Scientist: The target is an SRPBCC family protein from Kribbella, or possibly one domain of it.

Target sequence: MMIEFSYTLTDPAVLPGWEQHHEVAGAPGSDLLWSGFPGDVGITTSEAEIRTRFDWVPLLHIAGELIAIVDRLTDPGAVATYSFTESADELRFERSRELVRISATFTDSVLTTTMPELSDAVRRFVPAVLDDLTARYPGLAQNPLTTELRDAVARRSQSPS

Starting minibinder: MDFSRLSFEDDEELFRFLSSLGSDRRLHRDFFEYLRKEGDFELLYRTKRVHRENPERFPFFRR

Structure prediction before any mutation:
């Protein structure tokens, strides 16, 4: 059951992130995570989609949290939540056996996927965000946060069982 | 709530203000929306930093 994460960057004229006013190469990772690269995220299956329309989702924050969410979902019957940084909204991931249900506070849409497909989709999404952002902001490639996120994805690349 | 008269010389004043909003998730969300609408992006970044640095104090919009 196919699943894909996607994103858009918000026009800096609409909402500038922290990176518009500060050098990224030496920036504190927490400022890049919480205040940098604002945008929106979408989650799509063949049957349905969940998509934010907030303009302010910090893309590195959600990318990093998705890695942690996949780790938490390795436990039988696990539930994991992404809490948005500037509202009370959430994404909720509910594992039952090999199925994962994804829901959100801001829409009635519910997605269903498998644990291996979710893991693989996150493992594609995080490098895609990092590749795009480092191409746009070359100094970001030098920031330790970028290395930390790439390493976190690589360590989670064990064969699905 | 009317945020238009607020000014914060340092992060301690900001911390005290954010603490005065208590655990009311709507007030914290309203403040973020106000800052975005006013274009006070430096204060927006500072506010997010104070929230992140004091996770046991702020409601975090998770409930």
């Amino acid at each position: 059951m196919m699943i894909e994460f996607s994103y858009t960057l918000t026009d800096p004229a609409v909402l500038p992130g922290w990176e518009q006013h500060h050098e990224v190469a030496g920036a504190p990772g927490s400022d890049l995570l919480w205040s940098g690269f604002p945008g929106d995220v979408g989650i799509t299956t063949s049957e349905a989609e969940i998509r934010t329309r907030f303009d302010w989702v910090p893309l590195l924050h959600i990318a990093g949290e998705l890695i942690a969410i996949v780790d938490r979902l390795t436990d039988p019957g696990a539930v994991a939540t992404y809490s948005f940084t500037e509202s009370a909204d959430e994404l909720r991931f509910e594992r039952s056996r090999e199925l994962v249900r994804i829901s959100a506070t801001f829409t009635d849409s519910v997605l269903t996927t498998t644990m291996p497909e979710l893991s693989d989709a996150v493992r594609r999404f995080v490098p895609a965000v990092l590749d795009d952002l480092t191409a746009r902001y070359p100094g970001l490639a030098q920031n330790p946060l970028t290395t930390e996120l790439r390493d976190a994805v690589a360590r989670r690349s064990q064969s699905p069982s | 709530m009317d945020f238009s008269r607020l000014s914060f010389e340092d992060d301690e004043e900001l911390f005290r203000f954010l603490s005065s909003l208590g655990s009311d998730r709507r007030l914290h969300r309203d403040f973020f929306e106000y800052l975005r609408k006013e274009g006070d992006f430096e204060l927006l970044y500072r506010t997010k930093r104070v929230h992140r640095e004091n996770p046991e104090r702020f409601p975090f919009f998770r409930r």

Colleague: All the structures and binding effects we discuss come from computer prediction rather than laboratory measurement.

Scientist: The first round changes the binder's Tyr45 to Leu. In helix 3, this tyrosine hydrogen-bonds to the target's backbone at Pro16 and Gly17 and lies against Gly17, Trp18, His21, His22 and Ser35. Does the change weaken the interaction?

Colleague: Yes, it weakens the predicted interaction severely, leaving no reliable binding position. Leucine has neither the broad ring nor the hydroxyl, so it probably cannot fill the site or bond to that backbone.

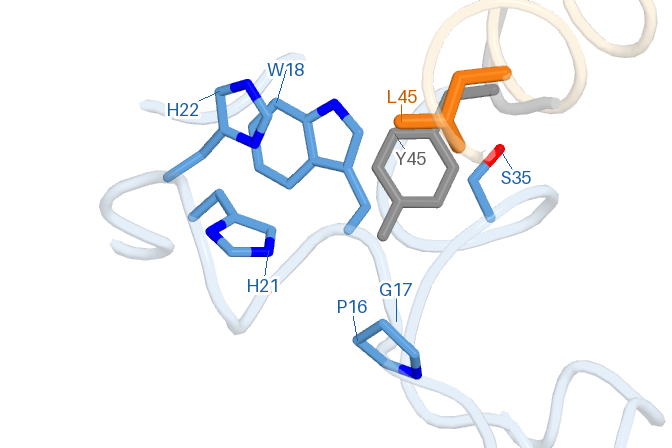
The binder's Tyr45 to Leu, with the old side chain gray, the new one orange, and target residues including Pro16, Gly17 and Trp18 blue. The close-ups each come from a single predicted structure, whose polar contacts are dashed; some don't hold up in repeat predictions, and the text doesn't count them.

Scientist: The binder's Arg29, in helix 2, only grazes the target's Glu86 and Ser87. Is Arg29 to Ala an upgrade for binding?

Colleague: Yes, it's a predicted upgrade, and it becomes the running best. Alanine grazes the same residues, so contacts don't explain the gain. Perhaps a small, helix-friendly residue serves better than a long, underused one.

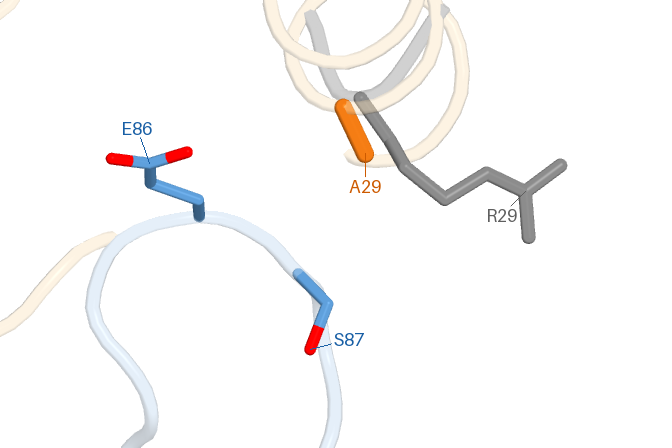
Arg29 to Ala, beside the target's Glu86 and Ser87.

Scientist: Further along helix 2, the binder's Phe32 rests on the target's Glu86. Does Phe32 to Trp do anything to binding?

Colleague: Yes, it greatly weakens predicted binding, and the binder finds no dependable placement. The larger double ring may be too bulky for the space beside Glu86.

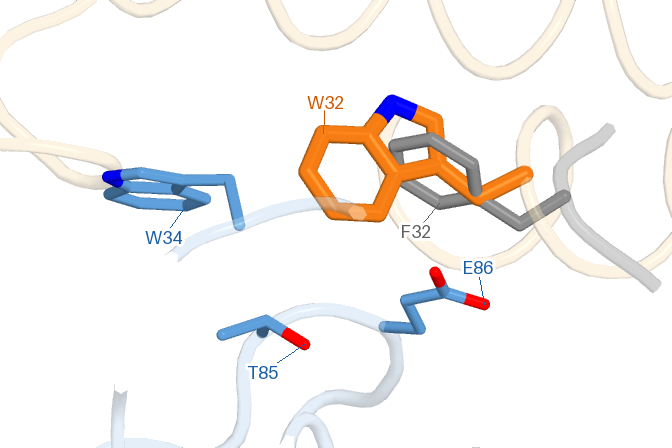
Phe32 to Trp, with the target's Trp34, Thr85 and Glu86.

Scientist: Now take Ala29 to Gly, Phe32 to Leu and Tyr45 to Leu together. These binder residues respectively brush the target's Glu86 and Ser87, rest on Glu86, and fill the site around Trp18. Does the combination favour or disfavour binding?

Colleague: It strongly disfavours binding in the model. Gly29 and Leu32 keep the old contacts, but Leu45 merely skims the target's Ser35. The binder's Lys48 also loses its hydrogen bond to the target's Trp34 backbone, and its Arg52 leaves the target's Ser30. Losing the tyrosine could suffice, given the first round, though the other changes may contribute.

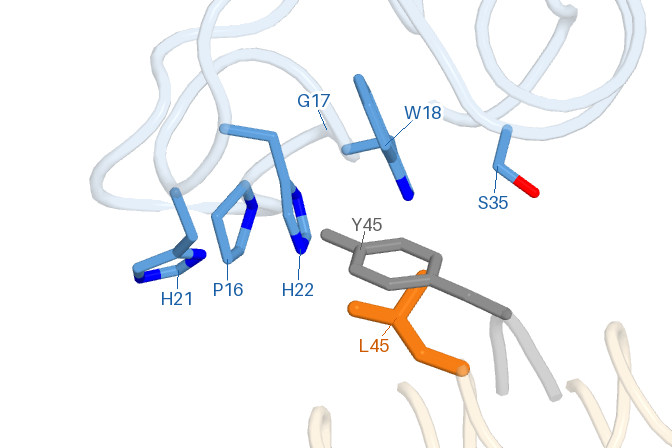
Tyr45 to Leu, among the target's Trp18, His21, His22 and Ser35.

Scientist: Next come Ser23 to Leu, Tyr45 to Asn and Arg52 to His. The binder's Ser23 is in a loop without lasting target contact, Tyr45 occupies the Trp18 site, and Arg52, in helix 3, lies against the target's Ser30 and Trp34 and forms a salt bridge with Asp31. Do these weaken the interaction?

Colleague: Yes, the modelled interaction is far weaker, with no trustworthy arrangement of the pair. I suspect the missing tyrosine, but this round cannot separate the changes.

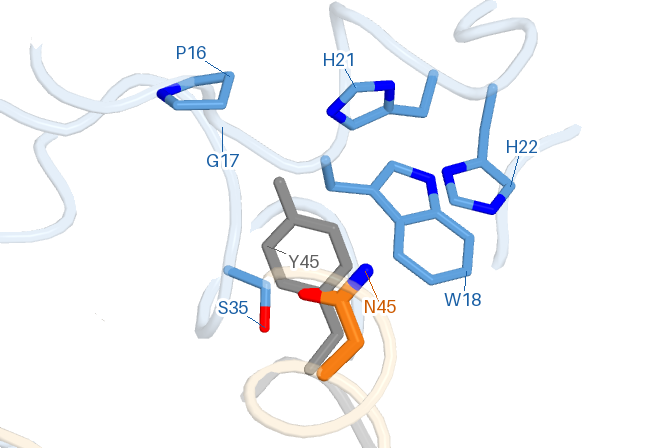
Tyr45 to Asn, laid onto the earlier design's pose, near the target's Trp18, His21 and His22.

Scientist: The binder's Glu42, in helix 3, just reaches the target's His21 and His22. Is Glu42 to Ser an upgrade over the running best?

Colleague: No, it's a sideways move in predicted binding, so it isn't kept. Serine makes no lasting contact, and the binder's Tyr45 loses touch with His22. Those peripheral contacts seem to matter little.

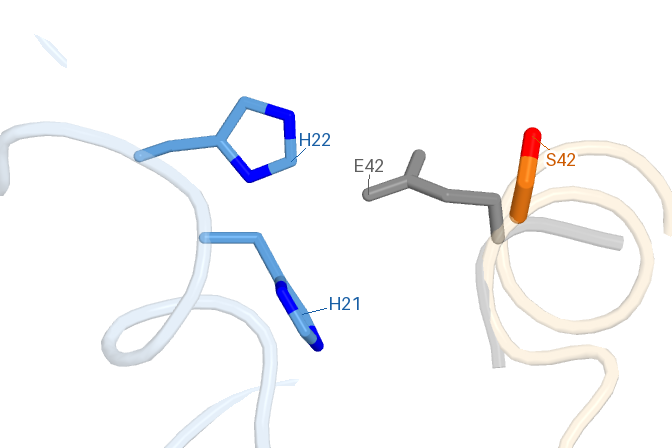
Glu42 to Ser, near the target's His21 and His22.

Scientist: In helix 2, the binder's Arg36 lies along the target's Leu15 and Trp56 and forms a salt bridge with Glu86. Does Arg36 to Tyr affect binding at all?

Colleague: Yes, expected binding drops sharply, and no credible docking remains. A rigid aromatic ring may fit poorly where arginine's chain threads between those residues.

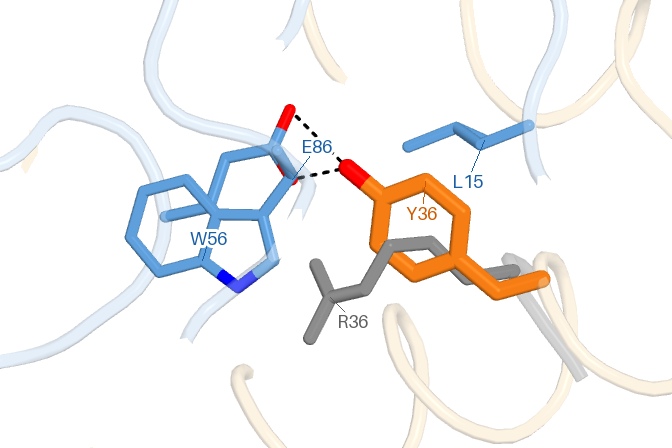
Arg36 to Tyr, with the target's Leu15, Trp56 and Glu86.

Scientist: The binder's Lys48, in helix 3, hydrogen-bonds to the target's Trp34 backbone and sits against Glu86, forming a salt bridge. How does Lys48 to Pro bear on binding?

Colleague: It heavily disfavours predicted binding, and the binder has no settled position. Proline removes the amino group behind both polar links and tends to kink helices. Either could be responsible.

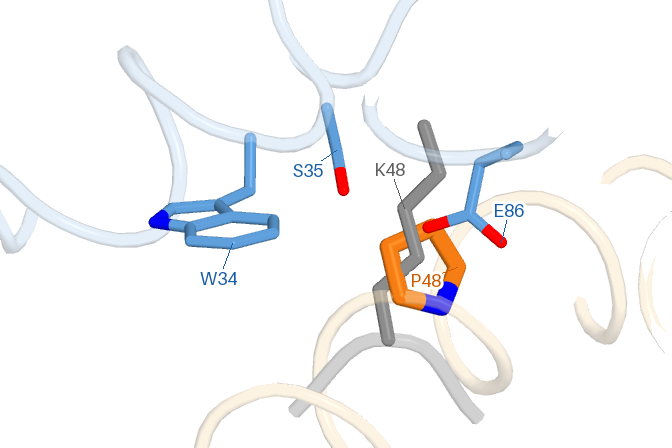
Lys48 to Pro, with the target's Trp34, Ser35 and Glu86.

Scientist: What about Arg52 to His alone? That binder arginine touches the target's Ser30 and Trp34 and pairs with Asp31. Does the change weaken the interaction?

Colleague: No, the predicted interaction tightens, and this becomes the running best, alongside Ala29. Histidine keeps the Ser30 and Trp34 contacts without the salt bridge. Its compact ring may suit the tryptophan's flat surface better than a flexible chain does.

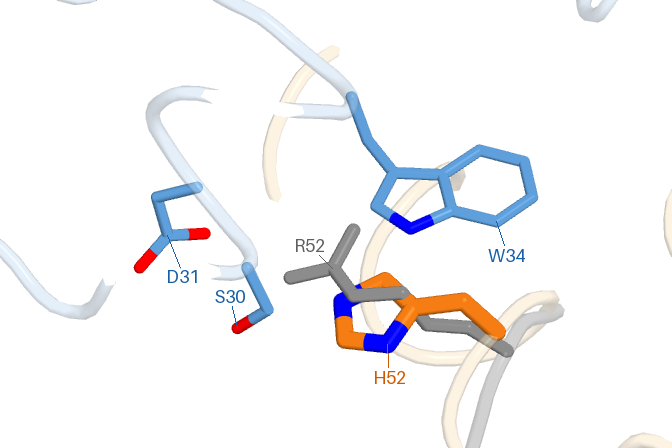
Arg52 to His, beside the target's Ser30, Asp31 and Trp34.

Scientist: The binder's Ser20, in helix 1, has no regular contact with the target. Is Ser20 to Thr an upgrade?

Colleague: No, predicted binding is about level, and serine stays. Threonine doesn't engage the target either, so its extra methyl group presumably has little to offer.

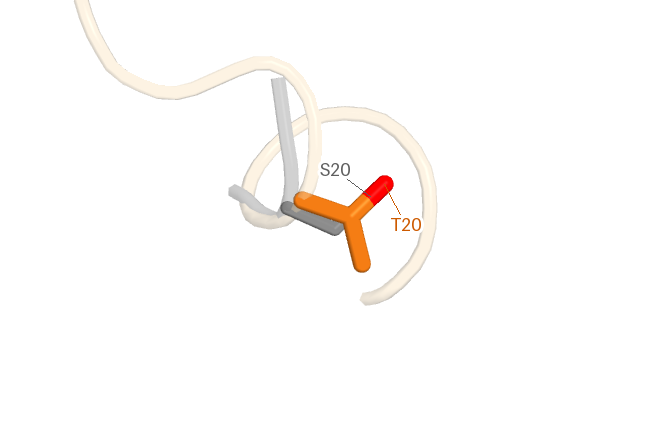
Ser20 to Thr, with no target residue close enough to draw.

Scientist: Consider Arg36 to Glu, Lys48 to Tyr and His52 to Ile. The binder's Arg36 touches the target's Leu15 and Trp56, Lys48 holds Trp34, both pair with Glu86, and His52 meets Ser30 and Trp34. Does this set do anything to binding?

Colleague: Yes, computed binding is much weaker, with no convincing complex. Both positive partners of Glu86 disappear and a negative charge arrives nearby, which plausibly repels it. No single change can be blamed, though.

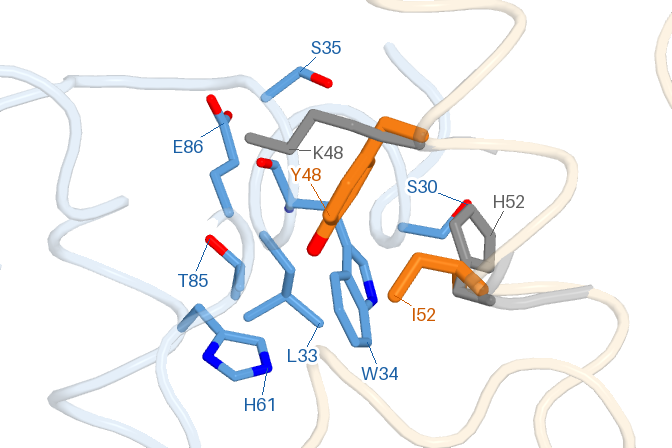
Lys48 to Tyr and His52 to Ile, laid onto the earlier design's pose, near the target's Ser30, Trp34 and Glu86.

Scientist: Now Tyr45 to Asn by itself, replacing the binder ring that sits against the target's Trp18, His21 and His22 and bonds to the nearby backbone. Is that favourable or unfavourable for binding?

Colleague: It's very unfavourable in the prediction. Asparagine only brushes the target's Ser35, and the binder's Lys48 gives up Trp34, hydrogen bond included, while gaining contact with Ser35. With both leucine and asparagine falling short, the site seems to need tyrosine's reach and ring, beyond simple greasiness or polarity.

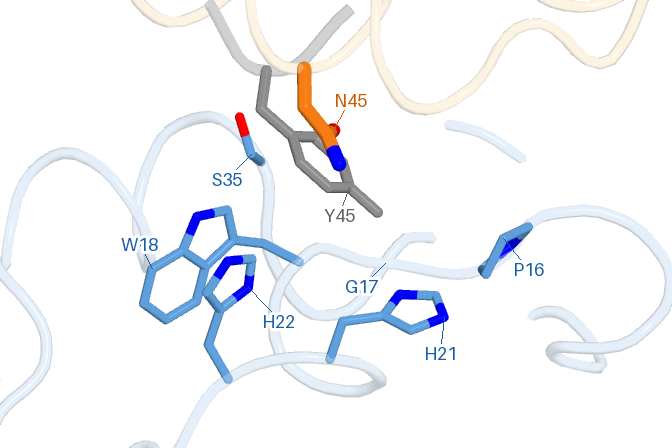
Tyr45 to Asn, among the target's Pro16, Gly17, Trp18 and Ser35.

Scientist: The binder's Phe60, in the loop after helix 3, makes glancing contact with the target's Ser83. Does Phe60 to Met weaken the interaction?

Colleague: No, the modelled interaction is essentially unaffected, and the running best stands. Methionine has no consistent target contact, suggesting that the ring's light touch adds little.

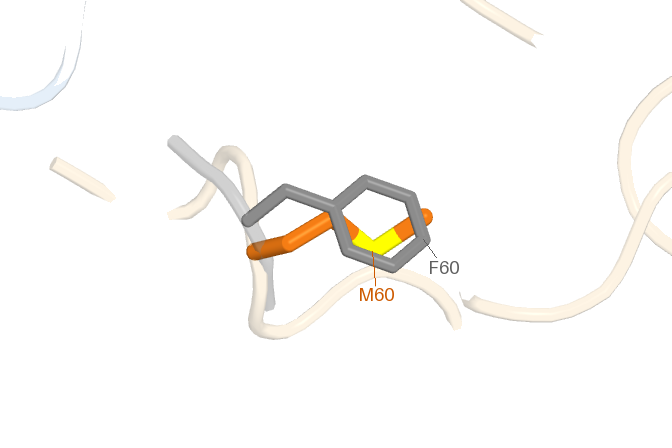
Phe60 to Met, with no target residue near enough to show.

Scientist: Here are three changes in the binder's helix 3: Phe41 to His, Arg49 to Asn and His52 to Lys. Phe41 covers the target's Leu15 and Pro16, Arg49 forms a salt bridge with Asp31, and His52 rests on Ser30 and Trp34. Is this an upgrade?

Colleague: No, it's a large downgrade in predicted binding. His41 retains only Pro16, and Asn49 hardly reaches Asp31. Lys52 takes over that salt bridge and hydrogen-bonds to Ser30 but leaves Trp34, while the binder's Phe60 picks up the target's Thr85. The new contacts apparently cannot offset the lost packing and Arg49's pairing, though the individual costs are unknown.

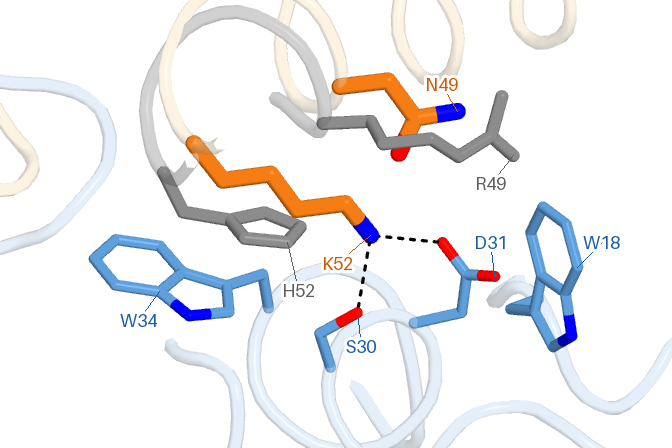
His52 to Lys and Arg49 to Asn, with the target's Trp18, Ser30, Asp31 and Trp34.

Scientist: In the running best, the binder's Ala29 sits against the target's Ser87. Does Ala29 to Glu do anything to binding?

Colleague: Not really, it's predicted to be neutral, so alanine stays. Glutamate keeps the Ser87 contact and hydrogen-bonds to the target's Ala88 backbone, but it also approaches the negatively charged Asp89. Bond and repulsion may cancel.

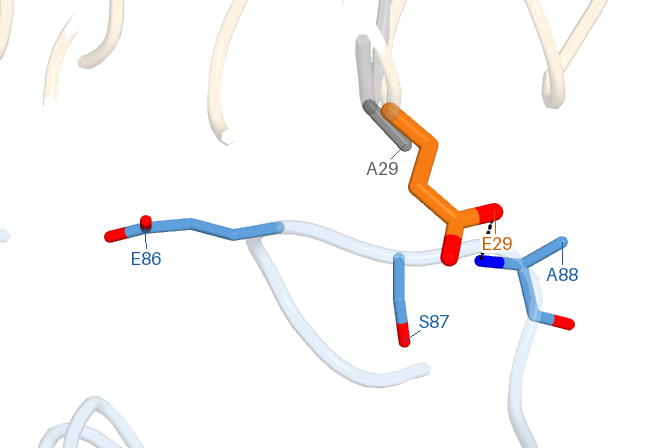
Ala29 to Glu, beside the target's Glu86, Ser87 and Ala88.

Scientist: Take Arg36 to Phe, Phe41 to Glu and Phe60 to Gln. The binder's Arg36 spans the target's Leu15, Trp56 and Glu86, Phe41 covers Leu15 and Pro16, and Phe60 skims Ser83. Do they favour or disfavour binding?

Colleague: They strongly disfavour expected binding, and the binder's placement becomes uncertain. A ring at 36 recalls the tyrosine variant, and glutamate at 41 would put charge against a hydrophobic patch. Both are plausible causes, but neither is isolated.

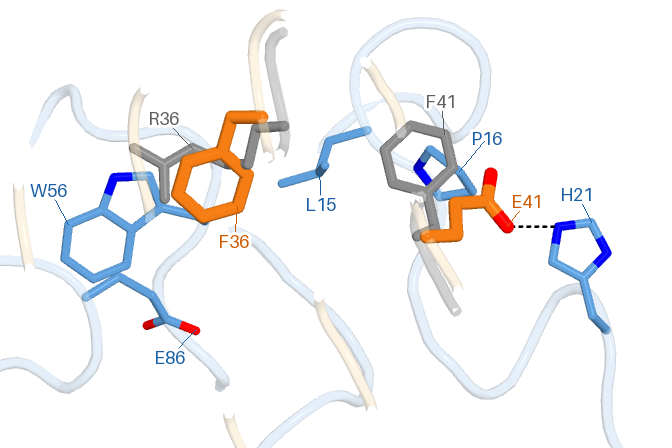
Arg36 to Phe and Phe41 to Glu, near the target's Leu15, Pro16, Trp56 and Glu86.

Scientist: Does Arg36 to Met weaken the interaction? Again, that binder arginine lies on the target's Leu15 and Trp56 and pairs with Glu86.

Colleague: Yes, the predicted interaction is far weaker. Methionine still meets Leu15 and Trp56 but loses Glu86 altogether. Covering the hydrophobic pair apparently isn't enough without some contact on the Glu86 side.

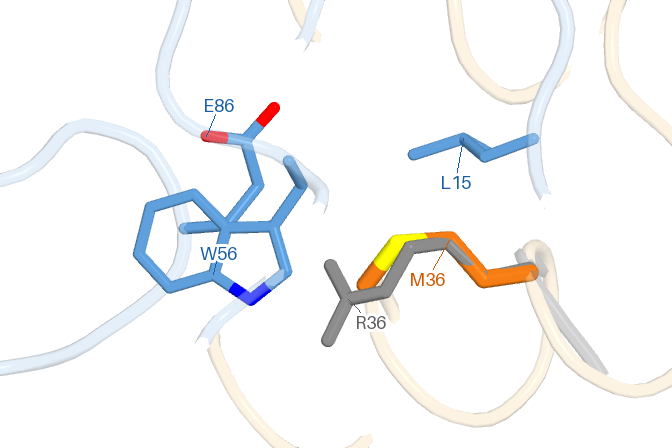
Arg36 to Met, among the target's Leu15, Trp56 and Glu86.

Scientist: Now Arg5 to Gly, Tyr34 to Phe and Arg36 to Leu. The binder's Arg5, in a loop, and Tyr34, in helix 2, have no lasting target contacts, while Arg36 spans the target's Leu15, Trp56 and Glu86. Is this an upgrade over the running best?

Colleague: Yes, it's a predicted upgrade, and all three changes are kept. Gly5 and Phe34 remain out of contact, while Leu36 nestles against Leu15, Trp56 and Glu86 without a salt bridge. The binder's Arg25 trades packing on the target's Ala88 for a hydrogen bond to its backbone and contact with Ser83, and the binder's Arg26 now meets Ala88. Its Tyr45 loses the target's Gly17, and its Lys48 stops packing against Glu86. Branched leucine may fill the space better than methionine, but the gain belongs to the three changes together.

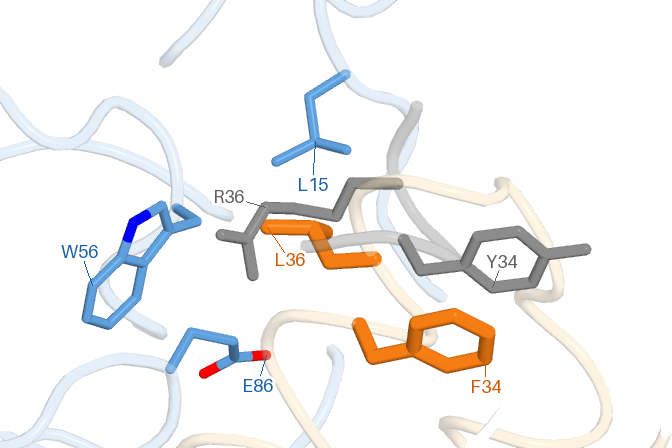
Arg36 to Leu and Tyr34 to Phe, with the target's Leu15, Trp56 and Glu86.

Scientist: Which design is best overall?

Colleague: That one, carrying Arg5 to Gly, Arg29 to Ala, Tyr34 to Phe, Arg36 to Leu and Arg52 to His. It is predicted to bind far better than the starting design, with a confidently modelled interface.

Final sequence: MDFSGLSFEDDEELFRFLSSLGSDRRLHADFFEFLLKEGDFELLYRTKRVHHENPERFPFFRR

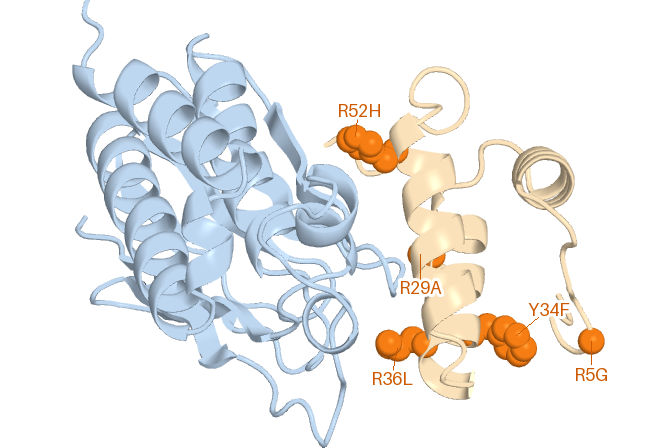
The whole final complex, with the target pale blue, the binder pale orange and side chains that differ from the start as orange spheres.

Scientist: So what does this target want from a binder?

Colleague: The predictions favour tyrosine at binder position 45, against the target's Trp18, His21, His22 and Ser35 and hydrogen-bonded to nearby backbone, finally at Trp18. They favour lysine at 48, linking the target's Trp34 backbone to Glu86, phenylalanine at 32 beside Glu86, histidine at 52 against Ser30 and Trp34, and alanine at 29, where glutamate does about as well. Position 36 seems to need a side chain that reaches Leu15, Trp56 and Glu86 together, as arginine does, or leucine with its accompanying changes.

The binder's Phe41 covers the target's Leu15 and Pro16, and its Arg49 pairs with Asp31, although neither is changed alone. Its Arg25, pairing with the target's Glu90, and Phe61, against Trp34 and Ser83 through Thr85, extend the final interface but go untested. Binder positions 20, 42 and 60 tolerate the changes tried.

The predictions argue against leucine or asparagine at 45, tryptophan at 32, proline at 48, and aromatic rings or methionine at 36.